# Designing a minibinder against an S1 motif domain-containing protein from Bacillales

Target sequence: MRYLQDVQEPGMGTWYFEINEQGIAYRQIVIHDDGSIITSNRKHEQHHFMLAEHPLDPKEPYYEEINQDEFNRLWNQKLVSSAEQWNQTKSKFPVGASVKGYIEAFFPQGTLINLLTQNAVGLVDTALLESLTPVEWMYTGNRVVARVSGYDEINQWVCLAEAAVIGKK

Starting binder: DEIRRLVEILRERLSRLSKYLGRPRAREFFFEYSPEMRAALRNARYNARFILRRAEEDLSSVSEEELEEAIEELEEVAEELGFDLRR

Folding the sequences together gives this model.
């Protein structure tokens, strides 16, 4: 993984990206001029999910490469503010629990599932879900049943297994 | 044969849209497009890639209807950006 900072400009905030060798963004941070932070792991009320959807070129003159520790410090700084909510989410969705939700987004890490409560986010392996789902049912909004298999502490996501799309709507 | 033609159209539409969306600096994308538009683009592009991958593995696993719907979806989201993908 490589870590990029976009050049700060007034009114634009400061933008940070975690990218793989193909330039695909896995995590994103935006720090606004007022100090508020948006991270790509959660749905923001106004901006929803903010993750770059196109390969980034680290050779562009407006990117400065930063190290992983600097990126993670900023990422973790934001996640502290949601730590209590995350603990409540893990308590509500213990490992082994059956859960319901709907497909919210297709991310590089997997398919994000809205777990219907407290903006909790589930993560299922996209290839696994595709293998059990008719092509015509792989759409955002479609309902999913699954079982909690663990937790992604980096993104504060509930990991899901045995997932199936149970229909449209 | 109609399926092969539609696969080539879908591949071409996806390639052009992806190139168009990669023009601006990543942060400009978020100022230019609403969250709803960004979600629609992500969904349409995912579905196109999924259908194309299925066609590459087994052409008989995809239908004309699936291909036409995926093409139409890409064209509709592009139109909302002001990008005429149908041309």

All complexes described here were modelled, and every binding outcome is a prediction rather than a measurement.

## Round 1: Position 26

When the binder took proline in place of Ala26, its complex was predicted to form far less readily. The alanine, in helix 2, had rested against the target's Phe17, whereas the mutant had no reliable binding pose. Proline lacks a backbone amide hydrogen and may have distorted the local fold.

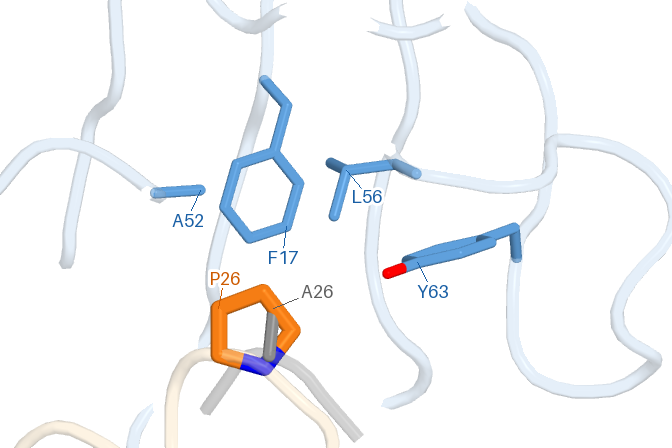
Proline (new, orange) in place of Ala26 (old, gray), with target residues in blue, including Phe17 and Leu56. Throughout, dashed lines are the polar contacts of just the one model drawn; the text follows the consensus of the predictions, so the two can differ.

## Round 2: Position 35

With alanine in place of Pro35, the binder badly underperformed the working design, still the starting sequence, in the predictions. The proline, in helix 3, had packed against the target's His47 and His48. The mutant could not be placed confidently, perhaps because alanine offers less surface and less backbone rigidity.

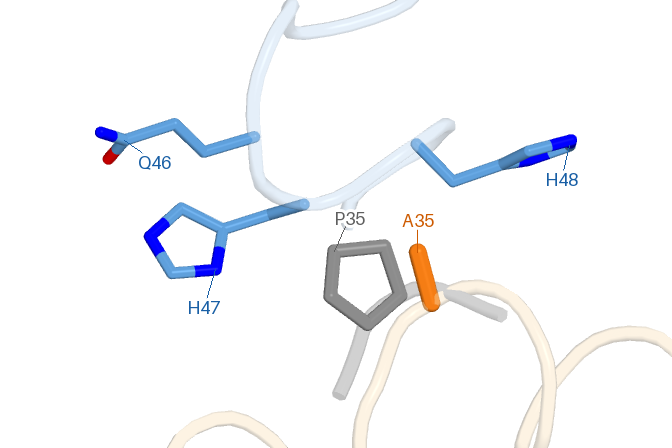
Alanine in place of Pro35, with target Gln46, His47 and His48.

## Round 3: Position 35

Serine in place of Pro35 came next, and predicted binding worsened sharply. Again no dependable pose emerged. A small polar side chain apparently could not substitute for the ring against the two target histidines.

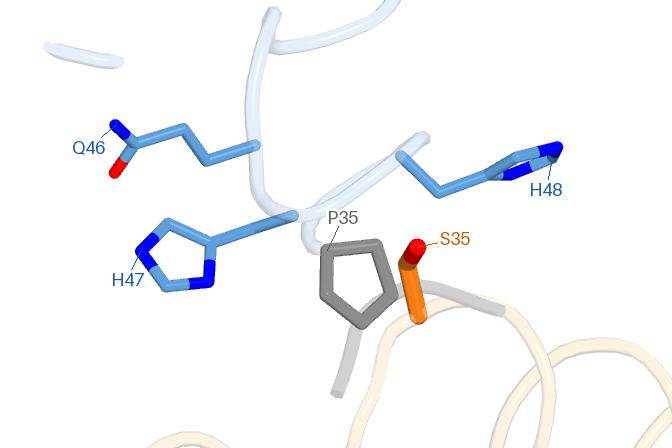
Serine in place of Pro35, with target Gln46, His47 and His48.

## Round 4: Position 69

When the binder took arginine in place of Glu69, its complex was predicted to form more readily. The glutamate, in helix 4, had no lasting target contact. Arginine packed against the target's Tyr139 and hydrogen-bonded to it, while binder Arg54 gained a hydrogen bond to the backbone of target Glu130. Removing a negative charge near target Glu136 may also have helped. This became the working design.

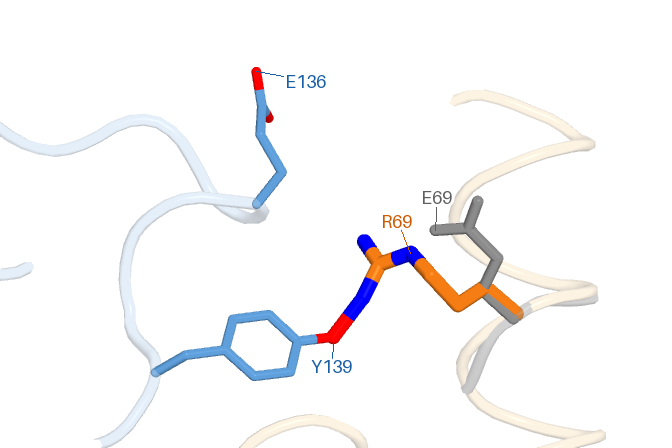
Arginine in place of Glu69, with target Glu136 and Tyr139.

## Round 5: Position 25

With leucine in place of Arg25, the binder fell far short of the working design in predicted binding. This loop arginine had formed salt bridges with the target's Asp6 and Glu9 and leaned on its Tyr62. Leucine cannot pair with acids, which probably explains why no convincing pose remained.

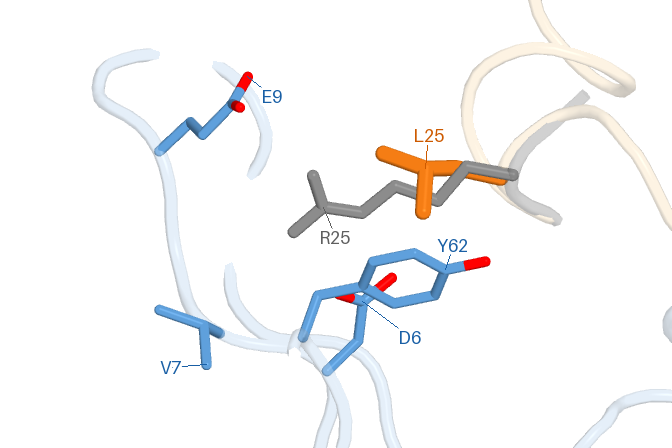
Leucine in place of Arg25, with target Asp6, Glu9 and Tyr62.

## Round 6: Position 53

The mutation here was alanine in place of Arg53, and predicted binding deteriorated greatly. The helix 3 arginine had formed a salt bridge with the target's Glu130, while alanine made no steady contact. A new hydrogen bond from binder Asn47 to target Tyr139 apparently could not compensate.

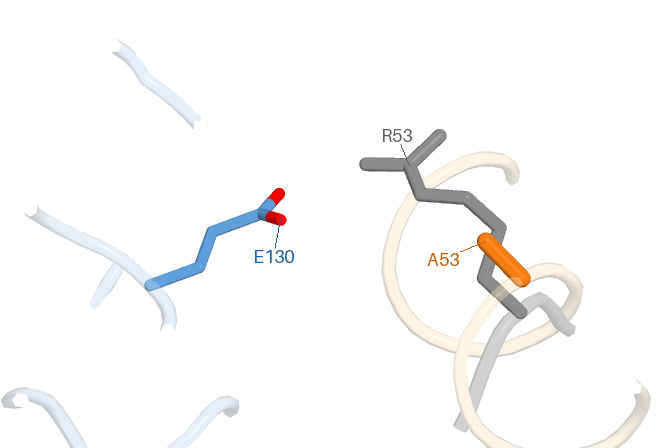
Alanine in place of Arg53, with target Glu130.

## Round 7: Position 38

Given phenylalanine in place of Arg38, the binder was expected to form its complex much less readily. From helix 3, the arginine had hydrogen-bonded to the target backbone at His47 and Phe49. A phenyl ring cannot donate such bonds, a likely reason the mutant's pose was uncertain.

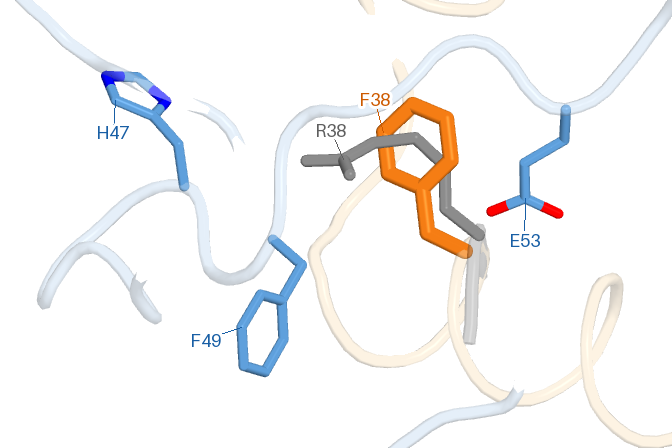
Phenylalanine in place of Arg38, laid onto the earlier design's pose, with target His47, Phe49 and Glu53.

## Round 8: Position 26

With tryptophan in place of Ala26, the binder trailed the working design by a wide predicted margin. The alanine's contact with target Phe17 gave way to no trustworthy pose. Together with round 1, this suggested a tight spot with little tolerance for bulk or backbone constraint.

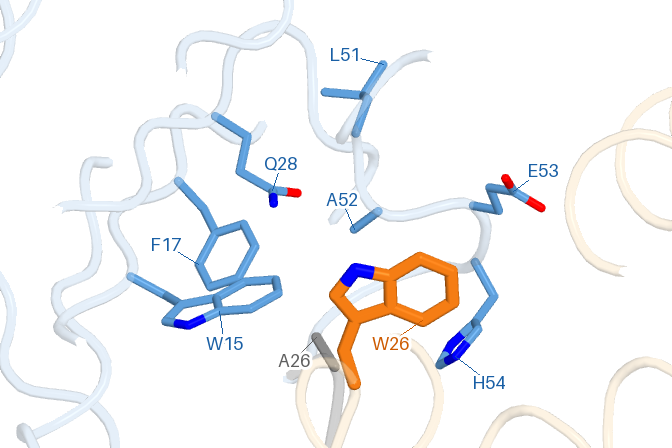
Tryptophan in place of Ala26, with target residues including Trp15, Phe17 and Gln28.

## Round 9: Position 50

Leucine in place of Phe50, in helix 3, made modelled binding much worse. Both side chains packed against the target's Glu130, Val135 and Met138, and the only loss was binder Arg38's hydrogen bond to the backbone of target Phe49. The contacts hardly explain so large a drop, though the broader aromatic ring may fill this patch better.

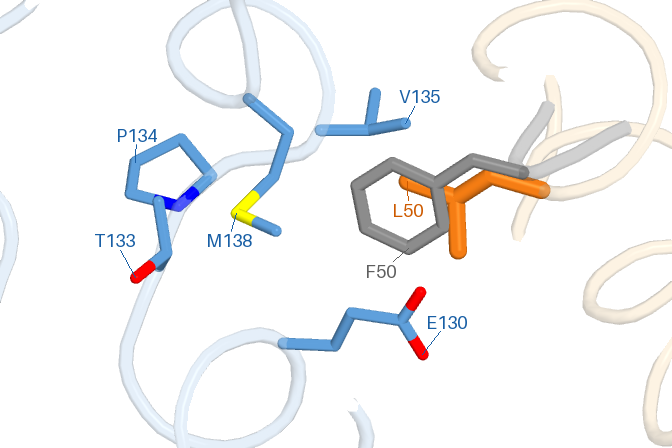
Leucine in place of Phe50, with target residues including Glu130, Val135 and Met138.

## Round 10: Position 43

When the binder took glutamine in place of Asn43, its complex was predicted to form far more readily. The asparagine, in helix 3, had touched and hydrogen-bonded to the target's Thr140. Glutamine bonded to the target backbone at both Met138 and Thr140 and packed against Tyr139, which binder Glu73 now also touched. One extra methylene probably brought the amide within reach of that loop's backbone. The mutation joined Arg69 in the working design.

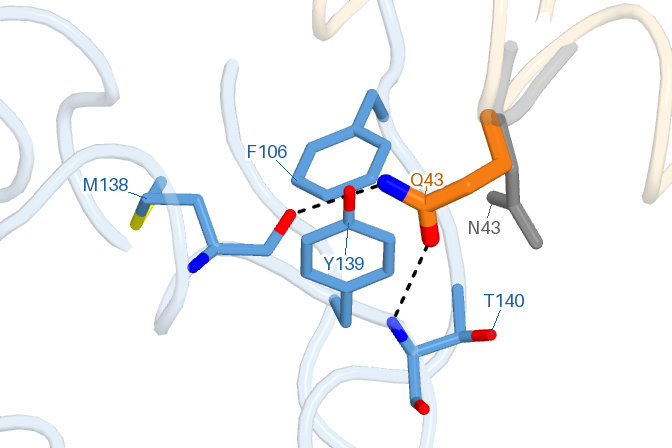
Glutamine in place of Asn43, with target Phe106, Met138, Tyr139 and Thr140.

## Round 11: Position 15

With glutamate in place of Ser15, the binder roughly matched the working design in the predictions. Neither residue made a persistent target contact from this helix 1 position, so the added charge presumably mattered little. Serine stayed.

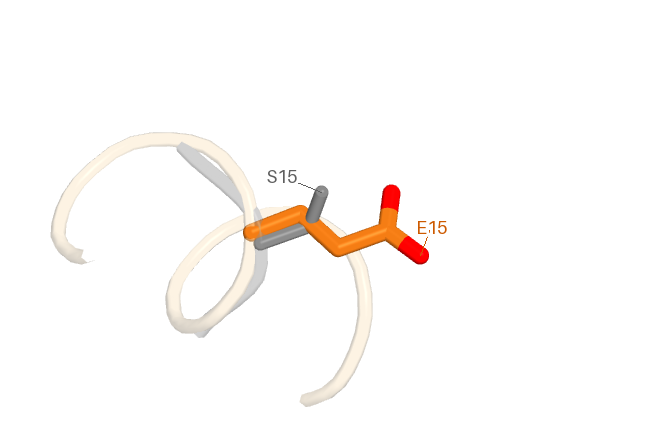
Glutamate in place of Ser15, with no target residue near enough to draw.

## Round 12: Position 69

Next came asparagine in place of Arg69, and predicted binding held about level. By now the arginine only grazed the target's Glu136 and Tyr139, and asparagine made no steady contact. Arginine's own contacts thus seemed dispensable once Gln43 was present, and its earlier benefit may partly have come from removing glutamate. Arg69 was retained.

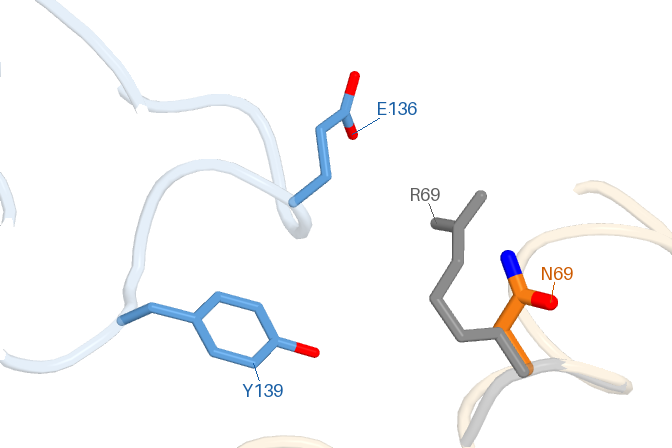
Asparagine in place of Arg69, with target Glu136 and Tyr139.

## Round 13: Position 46

Given aspartate in place of Tyr46, the binder was predicted to form its complex far less readily. The helix 3 tyrosine had packed against the target's Phe106, Thr126, Glu130 and Met138 and hydrogen-bonded to Glu130. Aspartate kept only Phe106. Binder Phe50 picked up target Phe106 and Thr126 but lost Val135. A short acid probably left this patch underfilled and sat poorly near Glu130.

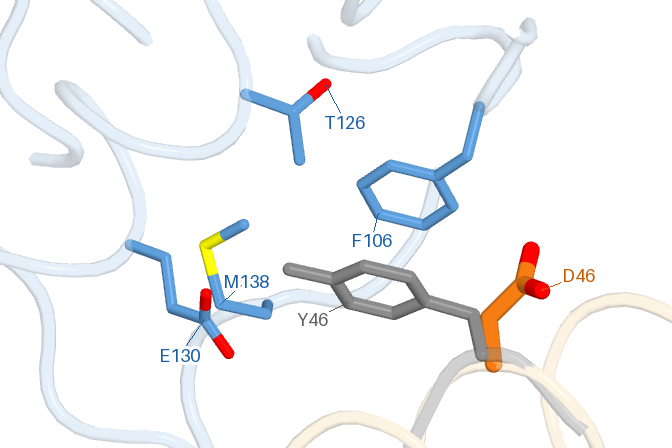
Aspartate in place of Tyr46, with target Phe106, Thr126, Glu130 and Met138.

## Round 14: Position 21

With glutamate in place of Leu21, the binder's predicted performance was far below the working design's. The leucine, in helix 1, had packed against the target's His54, a contact glutamate did not maintain. Binder Pro35, Arg54 and Glu73 also lost contacts, suggesting that a charge here unsettled the wider interface.

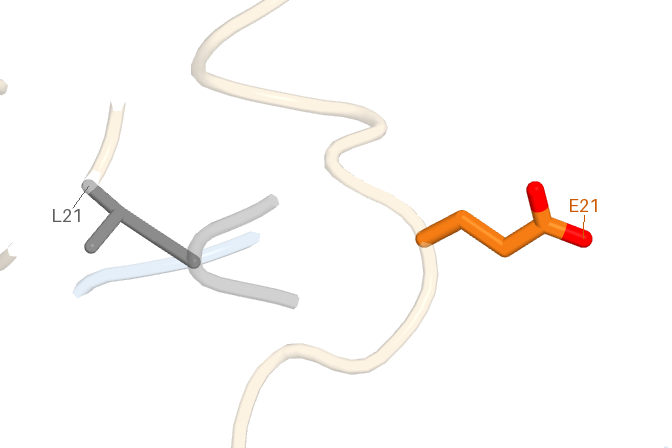
Glutamate in place of Leu21, with the old binder laid onto the new pose and no target residue near enough to draw.

## Round 15: Position 21

Isoleucine in place of Leu21 left predicted binding about the same, although it only brushed the target's His54. Hydrophobic character therefore seemed more important here than close packing on the histidine. Leucine stayed.

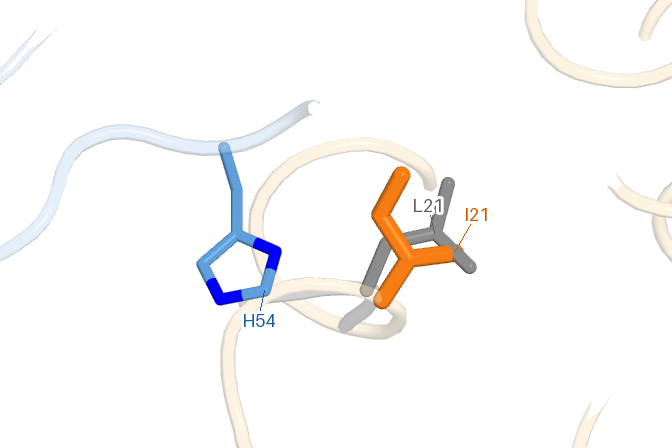
Isoleucine in place of Leu21, with target His54.

## Round 16: Position 46

When the binder took arginine in place of Tyr46, its complex was expected to form much less readily. Arginine kept the packing on target Phe106 and Met138, formed a salt bridge with Glu130 and bonded to the Met138 backbone. However, it no longer packed on Thr126 or Glu130. Binder Phe50 lost target Met138, and binder Arg54 lost its bonds to the target backbone at Glu130 and Thr133. With both charges faring poorly, the site appeared to prefer an aromatic ring.

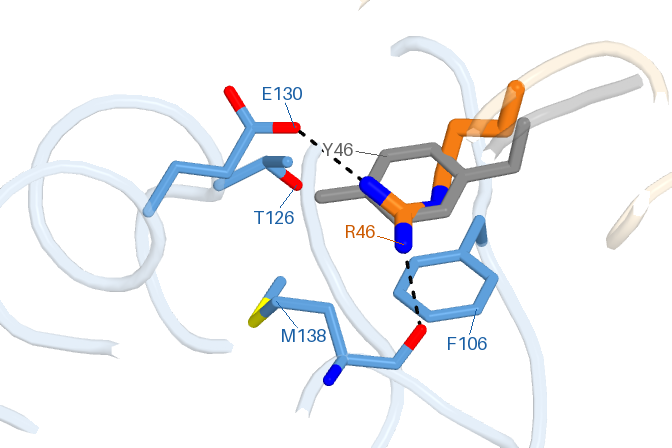
Arginine in place of Tyr46, with target Phe106, Thr126, Glu130 and Met138.

## Round 17: Position 35

With glutamine in place of Pro35, the binder greatly underperformed the working design in the predictions. Glutamine still packed against the target's His47 and His48, but binder Phe30 lost target Gln28, and binder Arg54 lost the same two backbone bonds. Since all three substitutions fared badly, proline probably contributed backbone shape as well as contact.

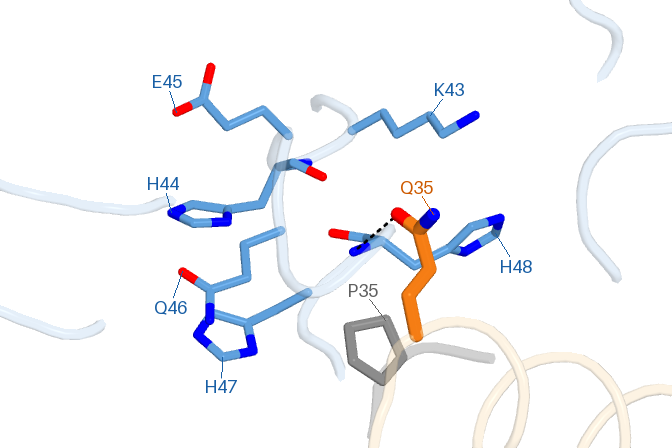
Glutamine in place of Pro35, with target residues including Gln46, His47 and His48.

## What the target wants

The best design carried arginine in place of Glu69 and glutamine in place of Asn43. Its modelled interface was confident, and its predicted binding was far better than at the start.

Final binder: DEIRRLVEILRERLSRLSKYLGRPRAREFFFEYSPEMRAALRQARYNARFILRRAEEDLSSVSEEELERAIEELEEVAEELGFDLRR

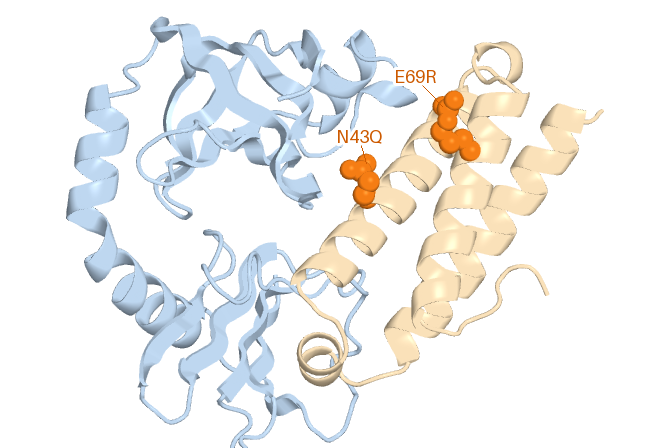
The final complex, with target in pale blue, binder in pale orange and the mutated side chains as orange spheres.

The predictions favored arginines at binder position 25, facing target Asp6 and Glu9, at 53, facing Glu130, and at 38, facing the His47 backbone. They favored aromatic rings at 46 and 50, against the target patch around Glu130 and Met138, and glutamine at 43 to reach the backbone of Met138 and Thr140. They also preferred alanine at 26, proline at 35 and leucine or isoleucine at 21.

Binder Arg27, Phe30, Phe31, Arg42, Arg45 and Arg54 also lined the modelled interface but were never varied. Position 15 tolerated glutamate, and 69 accepted arginine or asparagine.

The predictions argued against nonpolar replacements for the arginines at 25, 38 and 53, charges at 21 or 46, leucine at 50, proline or bulk at 26, and giving up Pro35.